An antibody Fv against a YlmC/YmxH family sporulation protein

The surface this Fv covers is a patch of short strands and connecting loops, mixing hydrophobic, polar and charged side chains, on a YlmC/YmxH family sporulation protein from Paenisporosarcina.

Target sequence: MKFTDIQQKEFIEASDGRMLGFVNDARISKENGTIESFFLAEPKKMLELFSGNRPTIVIRLSDIKVIGKDVVIVQSRGSEQG

Starting design: VH: QVQLVQSGAEVKKPGASVKVSCKASGYISTLYAAHWVRQAPGQGLEWMGNIIPSVGYTNYAEKFKNRVTMTRDTSISTAYMELSRLRSDDTAVYYCARSNPQSPGEYWGQGTLVTVSS VL: DIVMTQSPLSLPVTPGEPASISCRSSQNLLSFGDDYDLEWYLQKPGQSPQLLIYKASTRASGVPDRFSGSGSGTDFTLKISRVEAEDVGVYYCFQQFKIPHTFGQGTKVEIK

Here is the predicted structure of the unmutated complex.
Amino acid sequence: MKFTDIQQKEFIEASDGRMLGFVNDARISKENGTIESFFLAEPKKMLELFSGNRPTIVIRLSDIKVIGKDVVIVQSRGSEQG
Amino acid sequence: QVQLVQSGAEVKKPGASVKVSCKASGYISTLYAAHWVRQAPGQGLEWMGNIIPSVGYTNYAEKFKNRVTMTRDTSISTAYMELSRLRSDDTAVYYCARSNPQSPGEYWGQGTLVTVSS
Amino acid sequence: DIVMTQSPLSLPVTPGEPASISCRSSQNLLSFGDDYDLEWYLQKPGQSPQLLIYKASTRASGVPDRFSGSGSGTDFTLKISRVEAEDVGVYYCFQQFKIPHTFGQGTKVEIK
């Protein structure tokens, strides 16, 4: 699966089904060259154009539960119990 | 205009199973999760679990994990909750609720009374 | 599990007067971007629950502006600026921060 393929998929929070956004960047380990996490951006950022400091949603690869055709299911909160 | 229509009331004996349906009437393709919440007579609301219809991913409260199964049929816009090995303290009204991306938890079914009596 | 504690559990009111309901969570509910994963529901007698407030302070569509939510961290408040007869019922706070999602015990609001 190419990085551009995963960028086309919407990330969904497993615990409540909320939309988290789409991948626009990744963190790569300098130690071993593997992808550690994805950075998500919300679609439609027009209203946020004038906001300088915005929280970025960071999803570790270990948070991914399901990769579907059009969506990626992640468990990014509540996962500290499991 | 979206409505959630649940299946009718049921009377069950202890040890039986019940399967409650929740059909969306109208356009809801933007909804992300179907939640199941129950309310015993005179008691508060209790979250049981949810399902993400597009992929069938489920989350169950630990209390119900061994007795509940949540499923869906996207072709008829219907979610299902099945509770097995019923006990008298499972007597409750069972609600489905669907998320709207703009207003989470905005749509609720009318409730399904399940009575478990010997 | 996150315990949600409401007070008071019973709230008799006179129409036209303000009302205030407290909800305290056993854990901080801060989500992404300064949002709190806390909702308020009203269940009128004989009806299904209806969403009033989400993200601690955002009114759901069609909810009158006499309802307002506030709070942060673990302490949240629902206020009704002028109670009307149609506002009677049981009010629940609800967290969607962790599984299992949990409700408060409910606050019964009734006309005295």

Every structure here, and every gain, loss or tie, is a computational estimate rather than a measurement. Numbering is sequential along each chain. Binder residues are marked VH or VL, and unmarked residues belong to the target. The starting design, which has no reliably modelled position on the target, serves as the first reference.

1. Under VH Y57F and VL F32L, predicted binding is worse. These swaps remove a hydroxyl from CDR-H2 and an aromatic ring from CDR-L1. Neither this design nor the start docks convincingly, so contacts cannot explain the drop.

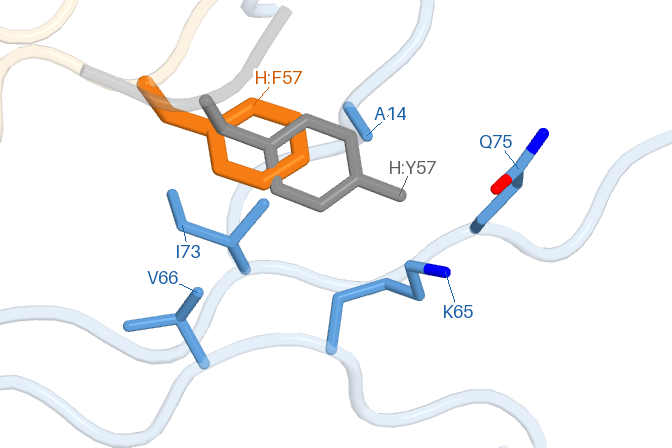
VH Y57F near target Ala14, Lys65 and Ile73, with the old side chain gray, the new one orange and target residues blue. The close-ups each come from a single predicted structure, whose polar contacts are dashed; a bond that most other predictions lack is treated as absent in the text.

2. With VH N50F and VL F97Y in place, predicted binding falls. A small amide in CDR-H2 becomes a bulky ring and CDR-L3 gains a hydroxyl, but the placement stays too uncertain to interpret.

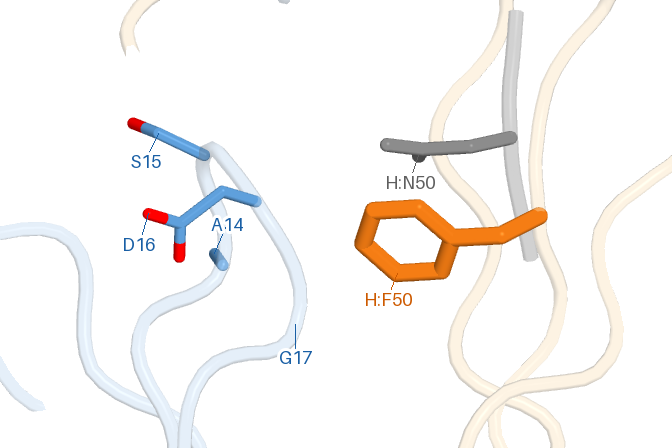
VH N50F beside target Ala14, Ser15, Asp16 and Gly17.

3. Computationally, the binder carrying VH V55Y, VH Y57I and VL D37W compares unfavorably with the start. The swaps move an aromatic ring along CDR-H2 and replace a CDR-L1 charge with an indole, without yielding a trustworthy interface.

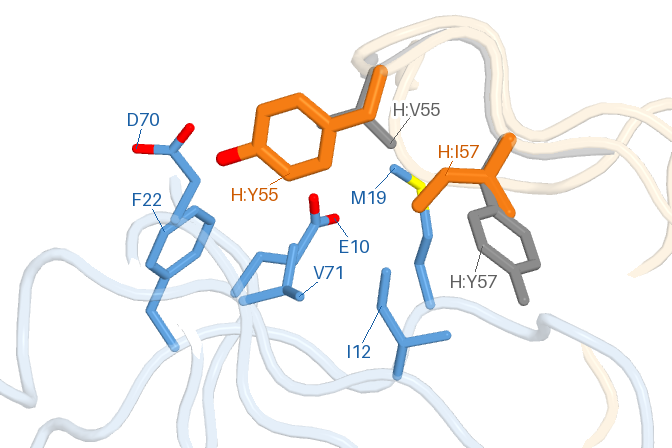
VH V55Y and Y57I near target Ile12, Met19 and Val71, with the old binder laid onto the new pose.

4. Under VH N59F and VL F32M, modelled binding is worse. CDR-H2 gains a hydrophobic ring and CDR-L1 trades one for a flexible chain. With the docking unresolved, the cause is unclear.

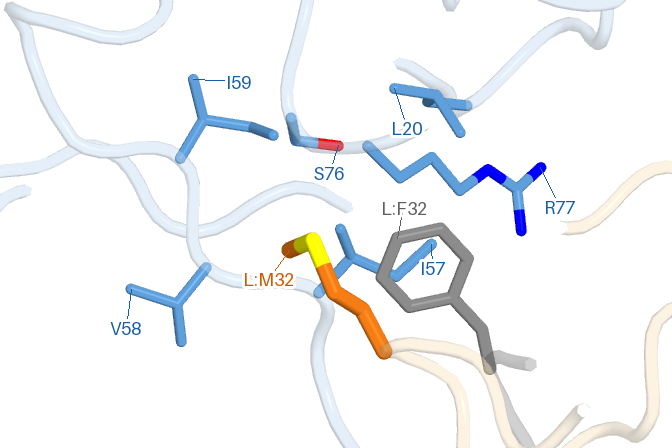
VL F32M near target Leu20, Ile57 and Arg77.

5. With VH P101R and VL S31Y in place, predicted binding rises, and a well-defined complex appears. In CDR-H3, VH Arg101 forms a salt bridge with Glu10 and lies against Met19. In CDR-L1, VL Tyr31 hydrogen-bonds to Glu13 and Ser76 and touches Arg18, Leu20 and Arg77. Tyrosine plausibly suits this mixed pocket, offering a ring for the carbon chains and a hydroxyl for the polar groups. Both swaps are carried forward, and their contributions cannot be separated.

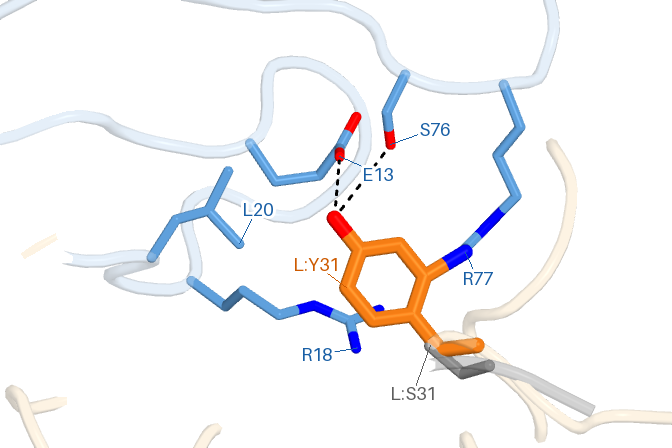
VL S31Y among target Glu13, Arg18, Leu20, Ser76 and Arg77.

6. Computationally, the binder carrying VH H35K and VH N59H falls far below the best design so far. VH His35 in CDR-H1 had rested against Asp16, and VH Asn59 had hydrogen-bonded to the Ala14 backbone. Now the complex is no longer reliably placed. A lysine might seem a natural partner for Asp16, but fit around this loop may matter more than charge.

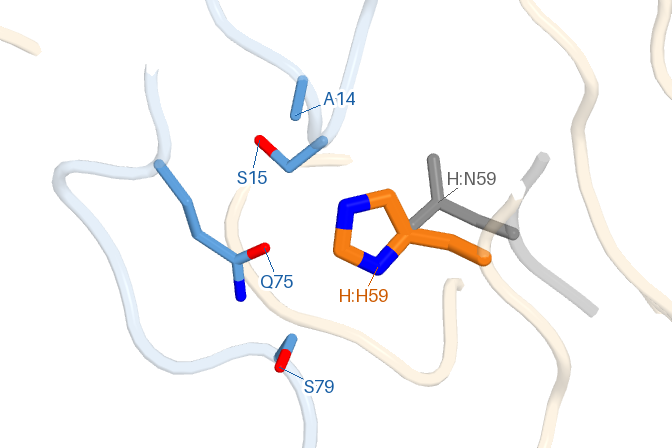
VH N59H near target Ala14, Ser15 and Gln75.

7. Under VL Q96H and VL F97L, both in CDR-L3, predicted binding is much better. VL His96 hydrogen-bonds to Asp16, as the glutamine did. VL Leu97 gives up its predecessor's packing and backbone hydrogen bond with Arg77, and only grazes Ser15. Elsewhere, VH Leu31 settles onto Met19 and Val71 while VH Ile52 leaves Ala14. The local contacts hardly explain so large a gain, so the Fv may simply seat better overall. Both swaps are kept.

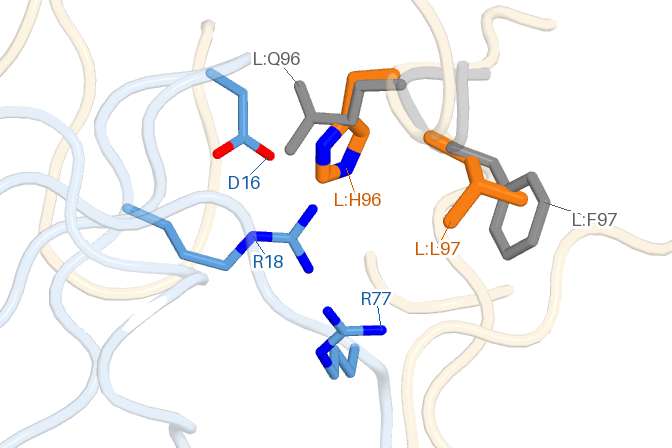
VL Q96H and F97L with target Asp16, Arg18 and Arg77.

8. With VH I52T and VL Y31R in place, predicted binding falls. The smaller VH Thr52 keeps Ile73 but loses Gly17. VL Arg31 makes salt bridges to Glu13 and Asp16, yet it gives up the tyrosine's packing with Arg18, Leu20 and Ser76 and puts a positive charge near Arg18. The new ion pairs apparently fail to repay the lost packing and likely repulsion.

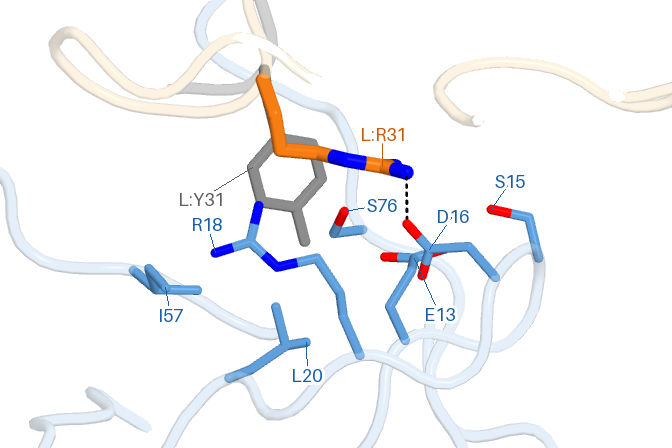
VL Y31R among target Glu13, Asp16, Arg18 and Leu20.

9. Computationally, the binder carrying VH L31S, VL F32S and VL H96P compares unfavorably with the best design so far. VH Ser31 only skims Met19 and Val71, where leucine had nestled. VL Ser32 loses the ring's contacts with Pro55, Ile57 and Ser79, and VL Pro96 cannot donate a hydrogen bond to Asp16. Any of these losses could contribute.

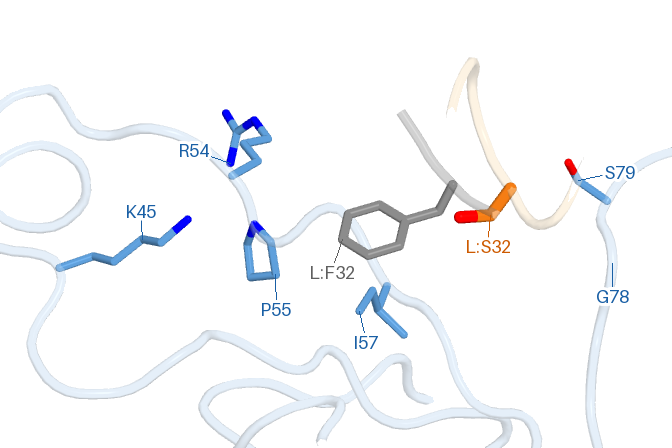
VL F32S near target Pro55, Ile57 and Ser79.

10. Under VH I28T, VL H96D and VL I99V, modelled binding is worse. VH position 28 stays off the interface, and VL Val99 touches Ser15 as isoleucine did. VL Asp96 gains a salt bridge and a backbone hydrogen bond with Arg18, but sets its carboxylate beside Asp16, the histidine's former partner. That repulsion is a plausible cause, though VH Leu31 also slips off Met19 and Val71.

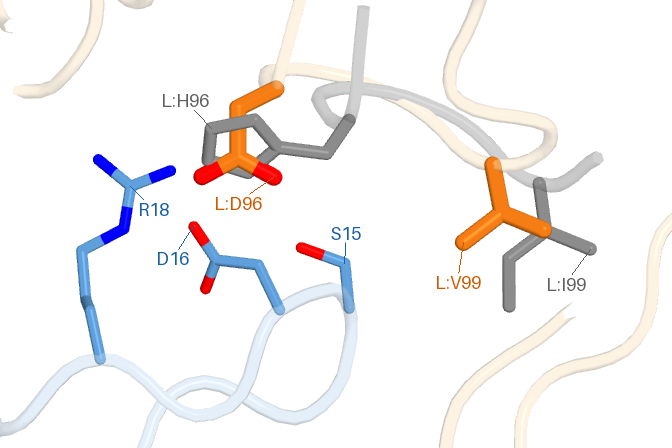
VL H96D and I99V beside target Ser15, Asp16 and Arg18.

11. With VL G33E and VL D35Q in place, predicted binding stays about level. In CDR-L1, VL Glu33 leans on Pro55, which glycine scarcely reached, while VL Gln35 gives up the aspartate's salt bridge to Arg54. Either that bridge is worth little or the new contact offsets it. Neither swap is kept.

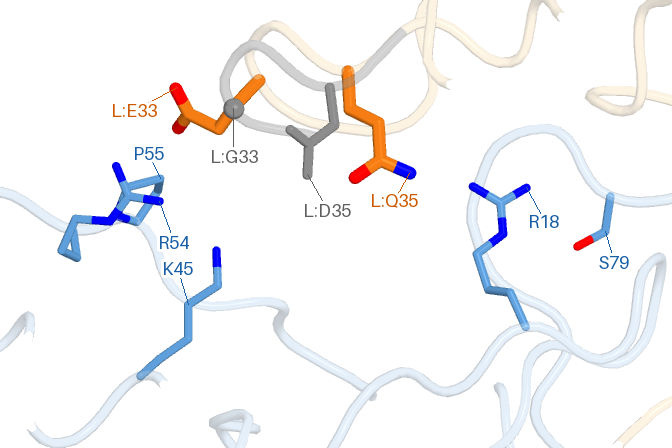
VL G33E and D35Q near target Arg18, Arg54 and Pro55.

12. Computationally, the binder carrying VH V55T and VL I99Y fares far worse than the best design so far. VH Val55 had touched Ile73 and VL Ile99 had touched Ser15, but the new design has no dependable placement. Threonine brings a hydroxyl to a hydrophobic contact, and tyrosine may be too large beside Ser15. The trial cannot distinguish these possibilities.

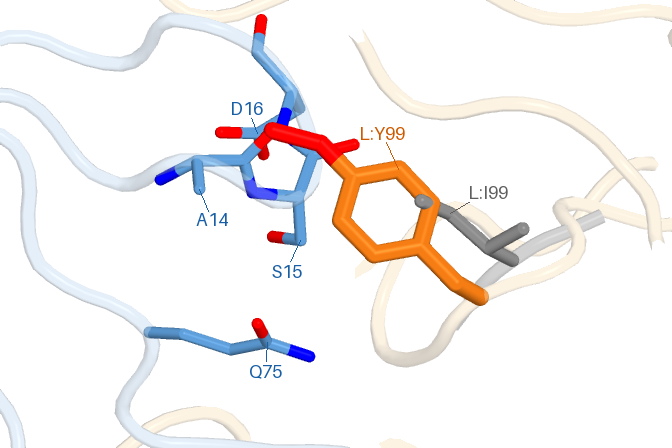
VL I99Y near target Ala14, Ser15, Asp16 and Gln75.

13. Under VL D35Q and VL D37Y, predicted binding is worse. The Arg54 bridge goes again. VL Tyr37 hydrogen-bonds to Arg18 and lies against it, replacing an aspartate that formed a salt bridge there despite sitting near Asp16. VL Phe32 also leaves Pro55 and Ile57. Since VL D35Q was tolerated in trial 11, suspicion falls on VL D37Y and the lost charge pairing.

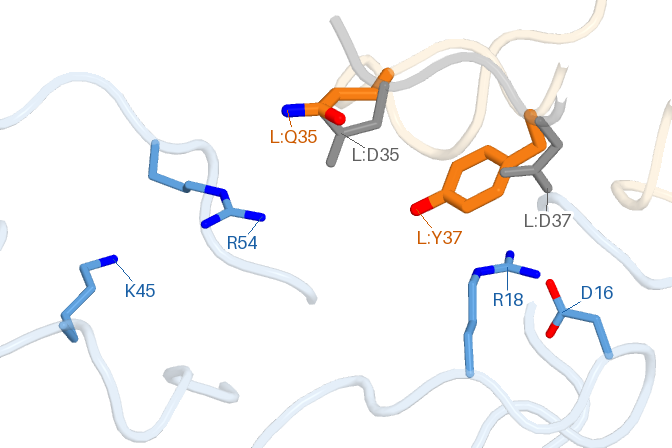
VL D37Y and D35Q near target Asp16, Arg18 and Arg54.

14. With VH L31F, VH R101S and VL D35N in place, predicted binding stays roughly level. VH Phe31 keeps Val71 and exchanges Met19 for Glu10 and Asp70. VH Ser101 still touches Met19 but loses the Glu10 salt bridge, and VL Asn35 loses the one to Arg54. Neither bridge looks essential, although the larger ring may compensate. These swaps are not kept.

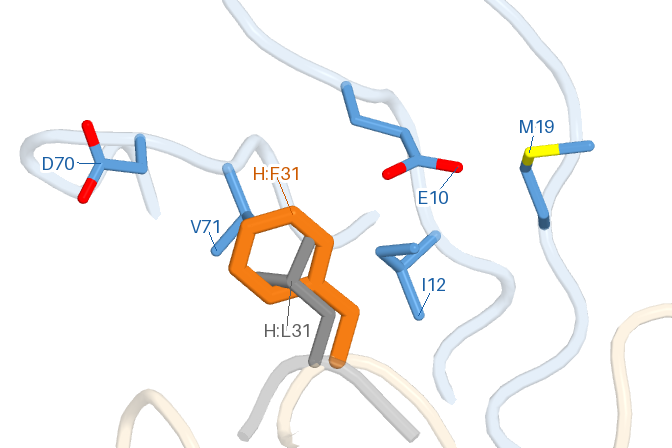
VH L31F near target Glu10, Met19, Asp70 and Val71.

15. Computationally, the binder carrying VH A34I and VL H96Q compares unfavorably with the best design so far. VH position 34 makes no lasting target contact either way. The restored VL Gln96 now only brushes Asp16, without the hydrogen bond it made before trial 7, and VH Leu31 loses Met19. This supports histidine at VL 96, though the bulkier VH Ile34 could act indirectly.

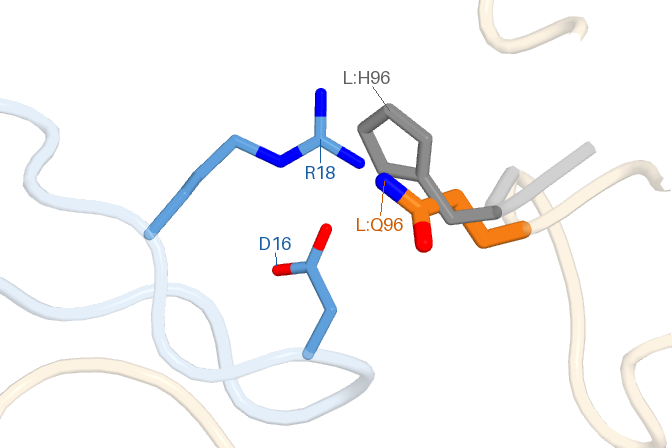
VL H96Q beside target Asp16 and Arg18.

16. Under VH V55K, VH S99P and VL F32I, predicted binding is essentially unaffected, although the Fv shifts on the target. VH Lys55 lets go of Ile73, which VH Ser54 picks up, and VH position 99 stays clear of the target. VL Ile32 touches Ser76 instead of Pro55, Ile57 and Ser79. Rearrangement seems to absorb the changes, which are not kept. Tolerance of lysine at VH 55 also points toward VL I99Y as the problem in trial 12.

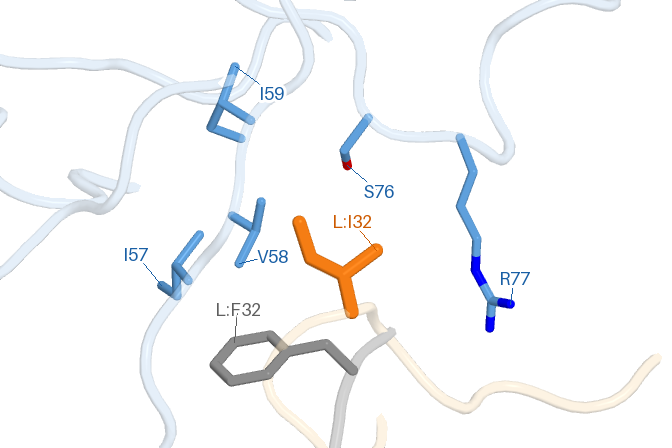
VL F32I near target Ile57, Ser76 and Arg77, with the old binder laid onto the new pose.

17. With VH N59M, VH G105L and VL D34E in place, predicted binding rises. VH Met59 trades a hydrogen bond to the Ala14 backbone for packing across Ala14, Ser15 and Gln75, and VH Asn50 takes over the bond to that backbone. VH Leu105 makes no steady target contact, and VL Glu34 just reaches Lys45 and Thr56. VL Phe32 leaves Pro55 and gains Ser76 and Arg77. The flexible methionine is the likeliest contributor, but it is not tested alone. All three swaps are carried forward.

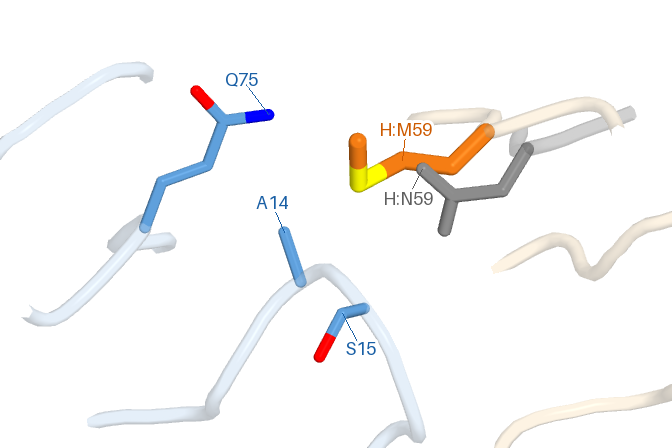
VH N59M against target Ala14, Ser15 and Gln75.

18. Computationally, the binder carrying VH S54I and VL H101R falls far short of the best design so far. VH Ile54 makes firmer contact with Val71, but VH Leu31 loses it. In CDR-L3, VL Arg101 keeps the histidine's hydrogen bond to the Ser15 backbone and adds one to the side chain, yet no longer rests on Asp16. The compact ring may fit this loop better, though the contacts do not fully explain so large a drop.

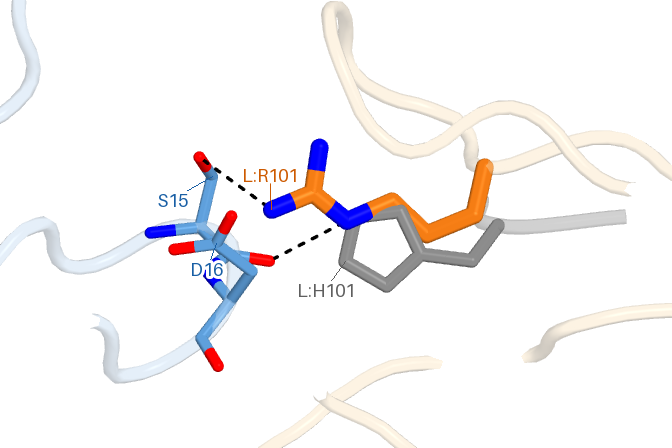
VL H101R beside target Ser15 and Asp16.

The best design overall comes from trial 17, with a well-defined modelled interface and far better predicted binding than the start. It carries VH N59M, P101R and G105L, and VL S31Y, D34E, Q96H and F97L.

Final design: VH: QVQLVQSGAEVKKPGASVKVSCKASGYISTLYAAHWVRQAPGQGLEWMGNIIPSVGYTMYAEKFKNRVTMTRDTSISTAYMELSRLRSDDTAVYYCARSNRQSPLEYWGQGTLVTVSS VL: DIVMTQSPLSLPVTPGEPASISCRSSQNLLYFGEDYDLEWYLQKPGQSPQLLIYKASTRASGVPDRFSGSGSGTDFTLKISRVEAEDVGVYYCFQHLKIPHTFGQGTKVEIK

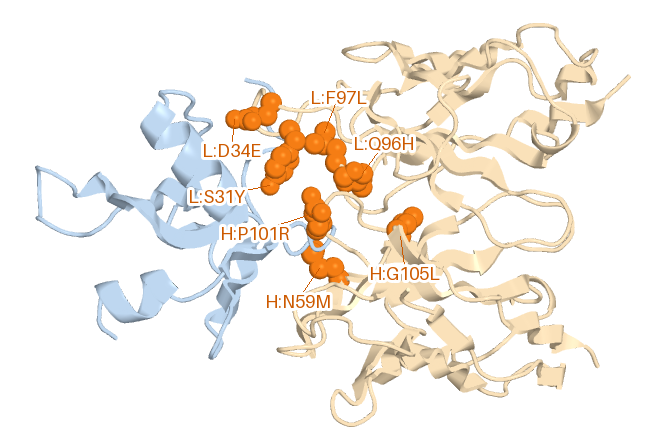
The whole final complex, with the target pale blue, the binder pale orange and side chains that differ from the start as orange spheres.

The predictions favor a binder that grips the Ala14–Asp16 loop with compact polar side chains: histidines at VH 35, VL 96 and VL 101, and asparagine at VH 50. VH Met59 and VL Ile99 add packing. On one flank, the target's Ile12, Met19, Val71 and Ile73 suit hydrophobic residues at VH 31, 52 and 55, with VH Tyr57 alongside, although VH 55 has some latitude. On the other, the models favor tyrosine at VL 31 between Glu13 and Ser76, a sizeable hydrophobic residue at VL 32, and aspartate at VL 37 facing Arg18.

They disfavor lengthening those histidines into lysine or arginine, an acid at VL 96, arginine at VL 31, a bulky ring at VL 99, and shrinking the hydrophobic contacts to small polar residues. The salt bridges to Glu10 and Arg54 appear optional. Because the swaps come in groups, each preference is an inference, but together they favor close fit and hydrogen bonding over added charge.